Editing a minibinder against a Rho-GAP domain-containing protein

The target is a Rho-GAP domain-containing protein from Lamiales, possibly just one domain of it.

Target sequence: MQCSYDTRGNSVPTILLLMQETLYMQSGLKAEGIFRINPENSQEEHVRDQLNRGNVPDNIDVHILAGLIKAWFRELPSGVLDGLSPEQVLQCNTEEDSVELVKQLKPTESALLNWAIDLMADVVEQEESNKMNARNIAMVFSPNMTQVNGT

Starting binder sequence: MDEEQMLLRMKLLLIFLLLMKRKLKKLIEKLGAGGGVDEDDVDARIDAFKAFFDDANSFVDEIEEFEKKLKKKKKK

Backbone model:
């Protein structure tokens, strides 16, 4: 899978960068409930197919883009965080614990996590417009990164 | 839902919050060190993140209370 660097030095698949760029260009970070809303939209498969071909449809619903970003992580063969020991996760209580814990991730998973954390921080920065605080965005995003979140 | 699964989910959420907190703290430090940045903009960004920092710290306390309840149940 082809990877490229984002503006923060994360080497991630170009499809994620394309979805992120499109989301940002359409002011998706200011949309109320971004990443929380799960749109019922027949256009989702069309948008997915076009993005997979490297094409960006005009005026994509930003909630579809957000859903596709979450789906990308959810559909990975192994969740980004599945490599973390549940015992070590349960013992994590501080920023320093968190930083040390994520060092166990392979370089690819570490880059994906860092990219996702940067994206979530960008959402929180626009909270006055989008109404998503840090707890809100982490709650909607984290289940897509681990198999621990079973039904 | 299994209560131990709930604790694991809460801890994963905490990890995300703490990692975001660390990135935002580094951003604030970078802005404060950059002499060409308007001081009013730096103060406004610090204020915008104060609520986030407070919420993250409060969530640590919530998790500690949940752990105590779960540990207490296991002893019974």
């Amino acid at each position: 899978m082809q990877c490229s660097y984002d503006t923060r030095g994360n080497s991630v698949p170009t499809i994620l960068l394309l979805m992120q760029e499109t989301l940002y260009m359409q002011s998706g970070l200011k949309a109320e409930g971004i990443f929380r809303i799960n749109p019922e939209n027949s256009q989702e498969e069309h948008v997915r197919d076009q993005l997979n071909r490297g094409n960006v449809p005009d005026n994509i619903d930003v909630h579809i883009l957000a859903g596709l970003i979450k789906a990308w992580f959810r559909e990975l063969p192994s969740g980004v965080l599945d490599g973390l020991s549940p015992e070590q996760v349960l013992q994590c209580n501080t920023e320093e614990d968190s930083v040390e814990l994520v060092k166990q991730l392979k370089p690819t998973e570490s880059a994906l996590l860092n990219w996702a954390i940067d994206l979530m921080a960008d959402v929180v920065e626009q909270e006055e417009s989008n109404k998503m605080n840090a707890r809100n965005i982490a709650m909607v995003f984290s289940p897509n990164m681990t198999q621990v979140n079973g039904t | 839902m299994d209560e131990e699964q709930m604790l694991l989910r809460m801890k994963l959420l905490l990890i995300f919050l703490l990692l975001m907190k660390r990135k935002l703290k580094k951003l604030i430090e970078k802005l404060g060190a950059g002499g060409g940045v308007d001081e009013d903009d730096v103060d406004a960004r610090i204020d915008a993140f104060k609520a986030f920092f407070d919420d993250a710290n409060s969530f640590v306390d919530e998790i500690e209370e949940f752990e105590k309840k779960l540990k207490k149940k296991k002893k019974k």

All structures and binding effects here come from computation, not from measurement.

In the Lys25Tyr/Phe49Glu mutant, the predicted bond with the target is weaker than in the parent, which is the starting design. In the parent, Lys25 on the first helix forms a salt bridge with target Glu95, and Phe49 on the second helix lies against target Glu125. The mutant cannot be placed reliably on the target. Tyrosine removes a complementary charge and glutamate puts one acid near another, so either edit could be responsible. Both are dropped.

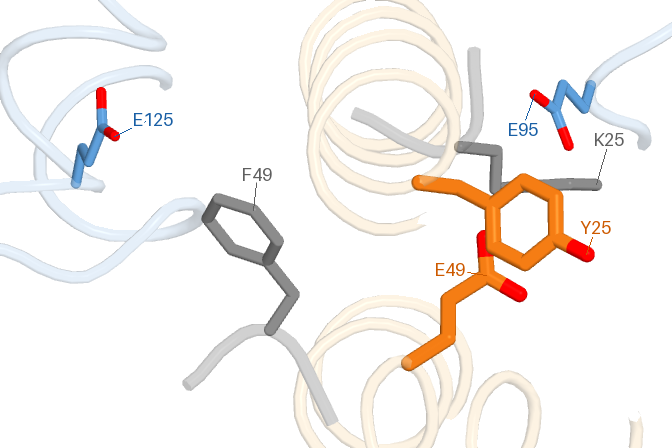
Lys25Tyr/Phe49Glu with target Glu95 and Glu125, showing old side chains in gray, new ones in orange and target residues in blue. Each close-up shows one of several predicted models, with close polar atoms joined by dashes; the text counts only contacts that most of the models share.

Introducing Leu31Arg into the binder decreases its predicted affinity for the target. Leu31, on the first helix, has no consistent contact with the target, and the arginine mutant yields no trustworthy bound structure. The contacts do not explain the loss. The parent stays.

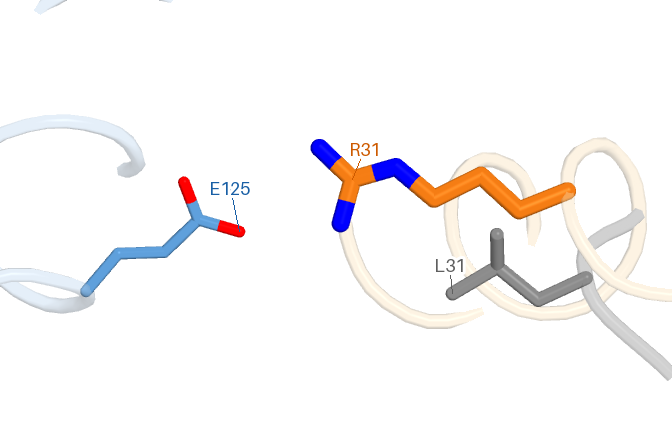
Leu31Arg with target Glu125.

The Phe16Asp/Glu62Asp mutant is predicted to bind far less tightly than the parent. Binder Phe16 sits in a largely hydrophobic pocket formed by target Leu81, Leu113, Ile117, Met120, Ala138, Ser142 and Met145, while binder Glu62 pairs with target Arg135. No dependable binding mode emerges for the mutant. Replacing the ring with a small, charged group in that pocket is the likelier cause, though the shorter acid at 62 may also struggle to reach its partner. Neither edit is kept.

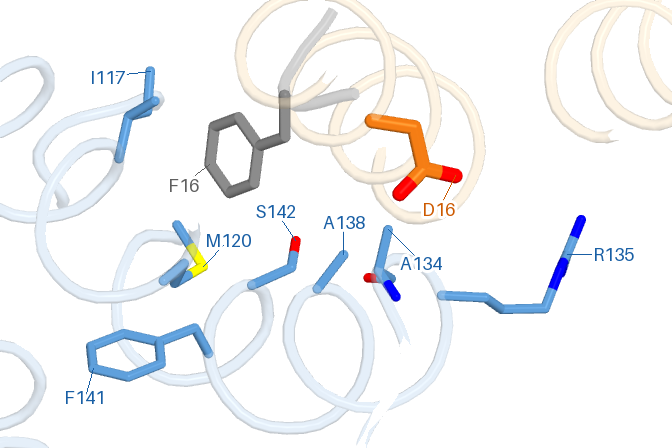
Phe16Asp with target Ile117, Met120, Ala138, Phe141 and Ser142.

Incorporating Lys11Trp is expected to reduce affinity sharply. Lys11, on the first helix, rests against target Val89 and Leu90 and hydrogen-bonds to Asn93 and to the backbone of Leu90 and Cys92. With tryptophan, the position of the binder becomes uncertain. A rigid ring probably cannot replace a flexible chain that both covers a hydrophobic patch and delivers an amino group to the polar atoms beyond it. Lys11 stays.

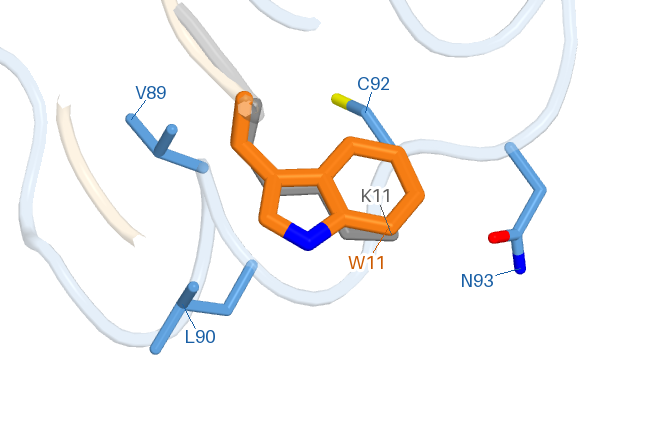
Lys11Trp with target Val89, Leu90, Cys92 and Asn93.

In the Leu18Asn mutant, the modelled bond with the target is stronger than in the parent. Leu18 only leans on target Thr94 and Glu95. Asparagine still touches Glu95 and adds hydrogen bonds to target Ser98 and the Thr94 backbone, so a small amide seems a better match for this polar spot where a loop meets a helix. Nearby, binder Leu14, Ile15 and Leu19 gain contact with target Asn93, Ser98 and Val102, respectively. This mutant becomes the parent.

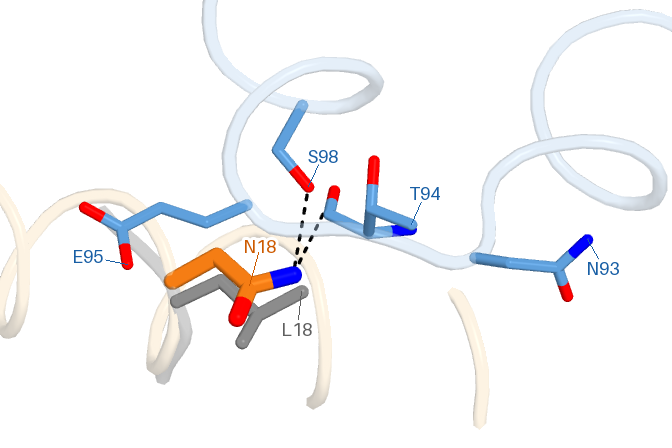
Leu18Asn with target Asn93, Thr94, Glu95 and Ser98.

Introducing Lys21Arg leaves predicted affinity essentially unchanged. Lys21, on the first helix, lies against target Glu95, whereas arginine only grazes it. Binder Phe16 also picks up a contact with target Ala138. Both side chains are long and positive, which may be all this acidic neighborhood asks for. The parent keeps its lysine.

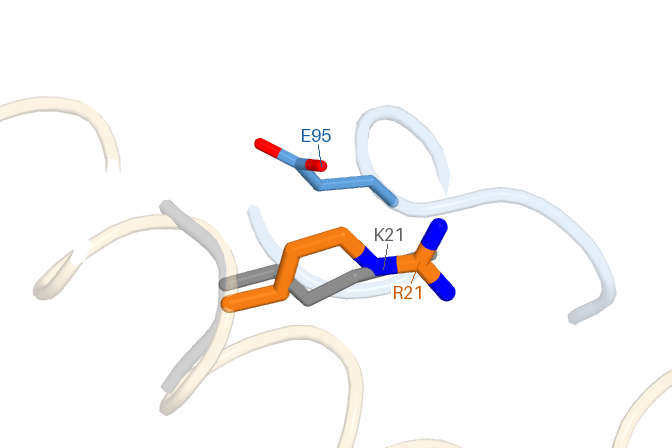
Lys21Arg with target Glu95.

The Asn18Ile mutant is computed to bind far less tightly than the parent. Isoleucine cannot make the side-chain hydrogen bonds that tie Asn18 to target Thr94 and Ser98, and no reliable complex is obtained. Lost polarity may not be the whole reason, since leucine here allowed a defined interface. Isoleucine branches closer to the backbone and may fit the space poorly. Asn18 is retained.

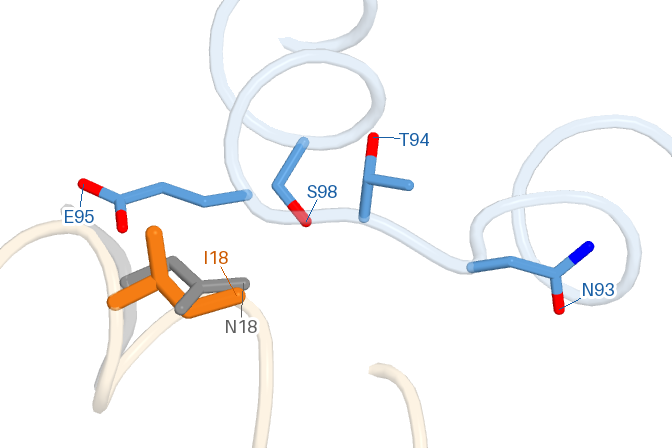
Asn18Ile with target Asn93, Thr94, Glu95 and Ser98.

Incorporating Glu67Lys is not expected to alter affinity appreciably. Glu67, on the second helix, only brushes target Leu90 and Asn93, and lysine makes no lasting contact. The position appears too peripheral for a charge reversal to matter. The edit is not carried forward.

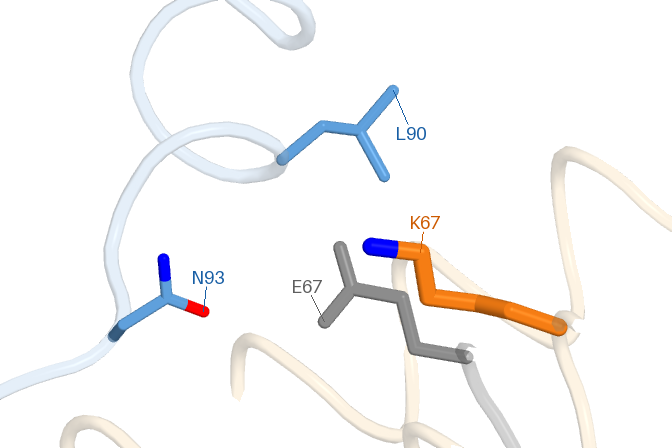
Glu67Lys with target Leu90 and Asn93.

In the Leu19Trp mutant, the predicted bond with the target is much weaker than in the parent. Like leucine, tryptophan nestles against target Val99, Val102, Leu113 and Ile117. It even adds a hydrogen bond to target Asn114, while binder Lys21 gains a salt bridge with Glu95. However, binder Leu13, Leu14 and Phe16 lose contact with target Ala138, Asn93 and Leu81, respectively. The large ring may shift the first helix in its groove, costing more than the new bonds return. Leu19 stays.

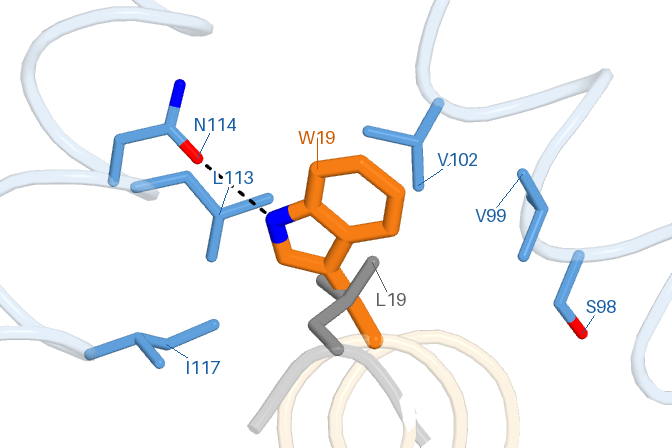
Leu19Trp with target Ser98, Val99, Val102, Leu113, Asn114 and Ile117.

Introducing Lys21His decreases the computed affinity. Histidine hydrogen-bonds to target Glu95, which lysine simply rests against. Elsewhere, binder Phe16 gains contact with target Ala138 and binder Met20 loses contact with target Ile117. Since arginine is tolerated here, a long, positive side chain may be worth more near Glu95 than a hydrogen bond from a shorter, mostly neutral one. The edit is dropped.

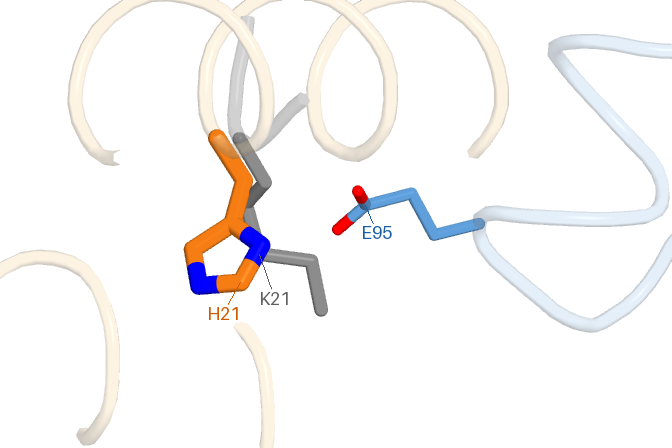
Lys21His with target Glu95.

The Leu8Tyr/Leu27Arg mutant is predicted to bind more tightly than the parent. Tyr8 covers the same target residues as leucine: Pro86, Val89 and Leu90. Further along the first helix, Leu27 has no stable contact, but Arg27 forms salt bridges with target Asp118, Asp122 and Glu125 and hydrogen-bonds to the Asp118 backbone. That acidic cluster plausibly outweighs the like charge of nearby target Arg8. Binder Leu14 also gains contact with target Cys92. The contacts point to Arg27, although this mutant alone cannot separate the edits. Both enter the new parent.

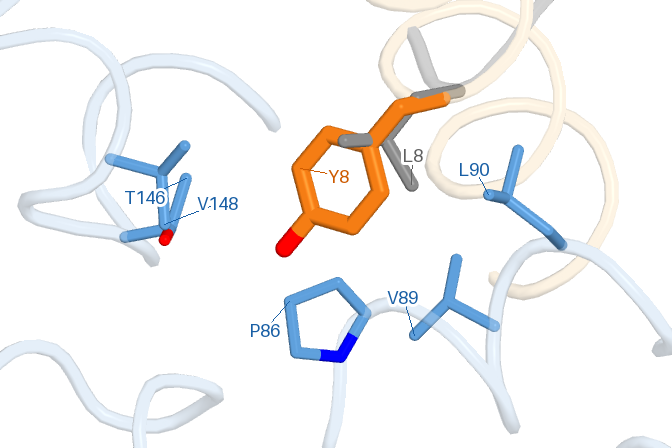
Leu8Tyr with target Pro86, Val89, Leu90, Thr146 and Val148.

Incorporating Tyr8Met/Arg22Asn is expected to reduce affinity. Met8 keeps the contacts of tyrosine with target Pro86, Val89 and Leu90. Asn22 still touches target Glu95 and Val99, but trades the arginine's salt bridge with Glu95 for a hydrogen bond. Other contacts shift both ways: binder Met20 gains target Ala134, for example, while binder Phe52 loses Val124. The missing charge is a reasonable suspect, though the edits are not tested apart. The parent stands.

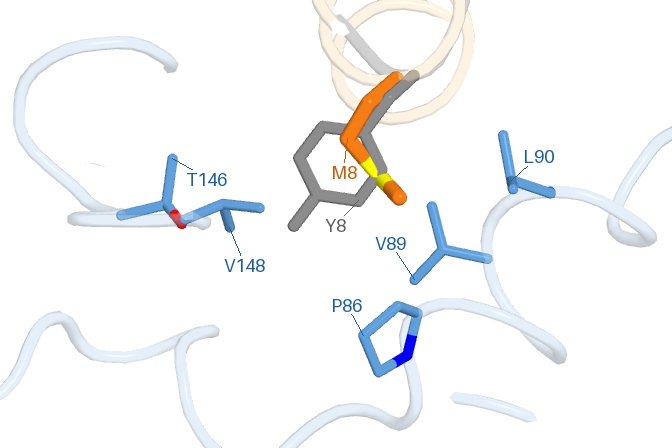
Tyr8Met with target Pro86, Val89, Leu90, Thr146 and Val148.

In the Tyr8Leu mutant, the modelled bond with the target is about as strong as in the parent. Leucine covers the same patch of target Pro86, Val89 and Leu90, although binder Phe16 loses contact with target Leu113. This reversion leaves Arg27 in place, so it indicates that the arginine supplies the gain seen with Leu8Tyr/Leu27Arg. The parent keeps Tyr8.

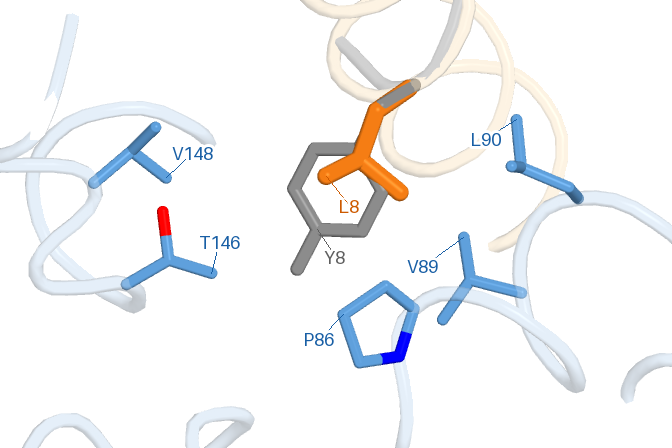
Tyr8Leu with target Pro86, Val89, Leu90, Thr146 and Val148.

Introducing Lys25Arg leaves predicted affinity about where it is. Arginine preserves the lysine's salt bridge with target Glu95, suggesting that either positive group serves. Binder Gln5 gains contact with target Asn149, and binder Arg22 no longer lies against Glu95. The edit is not adopted.

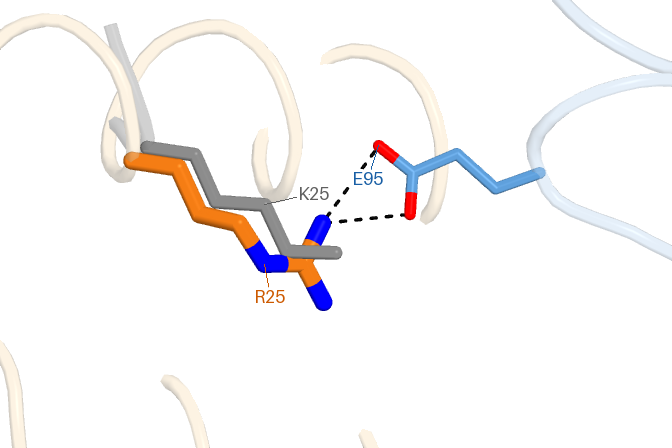
Lys25Arg with target Glu95.

The Phe16Trp mutant is computed to bind more tightly than the parent. Tryptophan retains target Leu113, Ile117, Met120, Ser142 and Met145, gives up Leu81, and reaches Ala116 and Phe141. Binder Leu12, Leu17 and Met20 gain contact with target Thr146, Ala138 and Ala121, respectively, while binder Ala48 loses Glu125. This pocket seems to have room for a larger aromatic ring, which probably fills it more completely. This mutant becomes the parent.

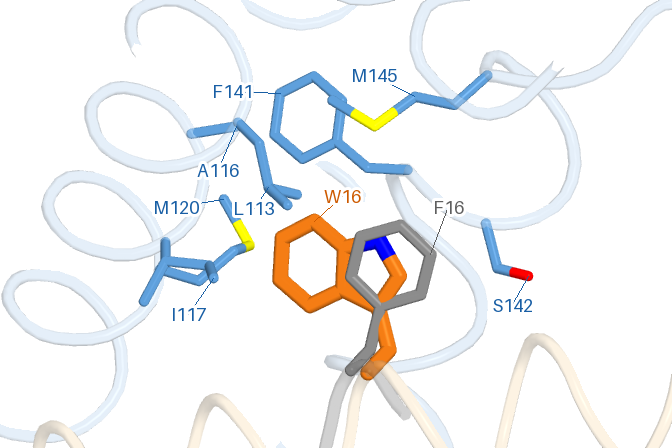
Phe16Trp with target Leu113, Ala116, Ile117, Met120, Phe141, Ser142 and Met145.

Incorporating Phe52Leu is expected to reduce affinity greatly. From the second helix, Phe52 spans target Val124, Ala134 and Ile137, while leucine reaches only Ala134. Binder Phe49 and Met20 also lose contact with target Val124 and Ala121, and binder Asp55 loses its hydrogen bond to the Ala134 backbone. Gains along the first helix do not compensate. The broad ring likely seats the second helix in a way the smaller side chain cannot. Phe52 stays.

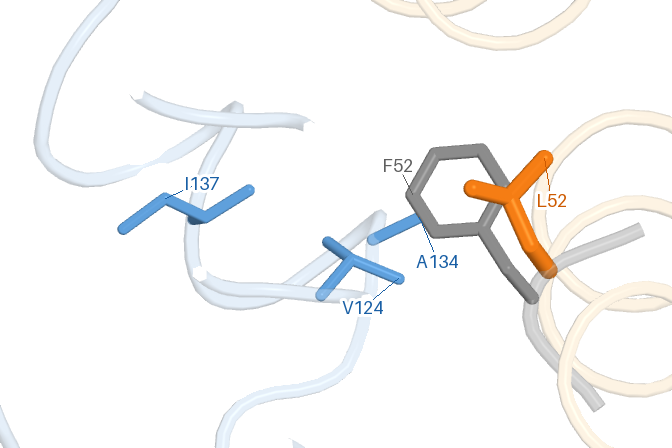
Phe52Leu with target Val124, Ala134 and Ile137.

In the Leu13Glu mutant, the predicted bond with the target is about as strong as in the parent. Leu13, on the first helix, touches target Ala138 and Met139, and glutamate keeps only Ala138. Binder Asp55 also loses a hydrogen bond to the backbone of target Arg135. Position 13 may lie close enough to the rim for a charge to stay solvated. The parent is kept.

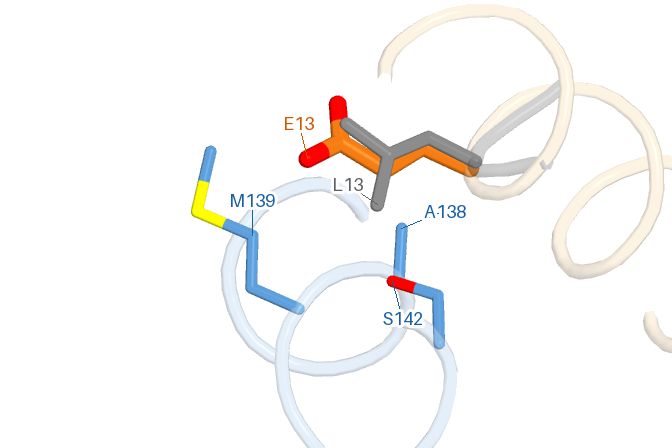
Leu13Glu with target Ala138, Met139 and Ser142.

The best design overall carries Leu8Tyr/Phe16Trp/Leu18Asn/Leu27Arg. It is predicted to bind far better than the starting design, and its interface is modelled with confidence.

Final binder sequence: MDEEQMLYRMKLLLIWLNLMKRKLKKRIEKLGAGGGVDEDDVDARIDAFKAFFDDANSFVDEIEEFEKKLKKKKKK

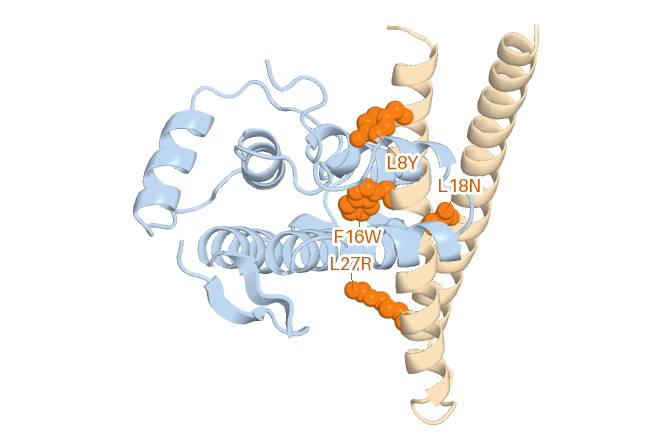
The whole final complex, with the target in pale blue, the binder in pale orange and the side chains that differ from the start as orange spheres.

Against this target, the predictions favor a hydrophobic core with closely matched side-chain sizes. Binder position 16 wants a large aromatic, tryptophan over phenylalanine, in the pocket around target Ile117, Met120 and Phe141. Position 19 favors leucine over tryptophan beside target Val102, and position 52 favors phenylalanine over leucine against target Val124, Ala134 and Ile137. Binder Leu12, Ile15 and Met20 also line this core, but are untested.

Around the core, the predictions favor specific polar partners: lysine at binder position 11 for target Cys92 and Asn93, asparagine at 18 for target Thr94 and Ser98, and arginine at 27 for target Asp118, Asp122 and Glu125. Long, positive side chains at 21, 22 and 25 appear to suit target Glu95, though the evidence for charge at 22 and 25 comes partly from paired edits. Binder positions 8, 13 and 67 tolerate the single edits tried.

The models argue against tryptophan at binder positions 11 and 19, isoleucine at 18, histidine at 21, leucine at 52, probably an acid at 16 and, for unclear reasons, arginine at 31. They favor a new hydrogen bond where the surrounding packing survives it.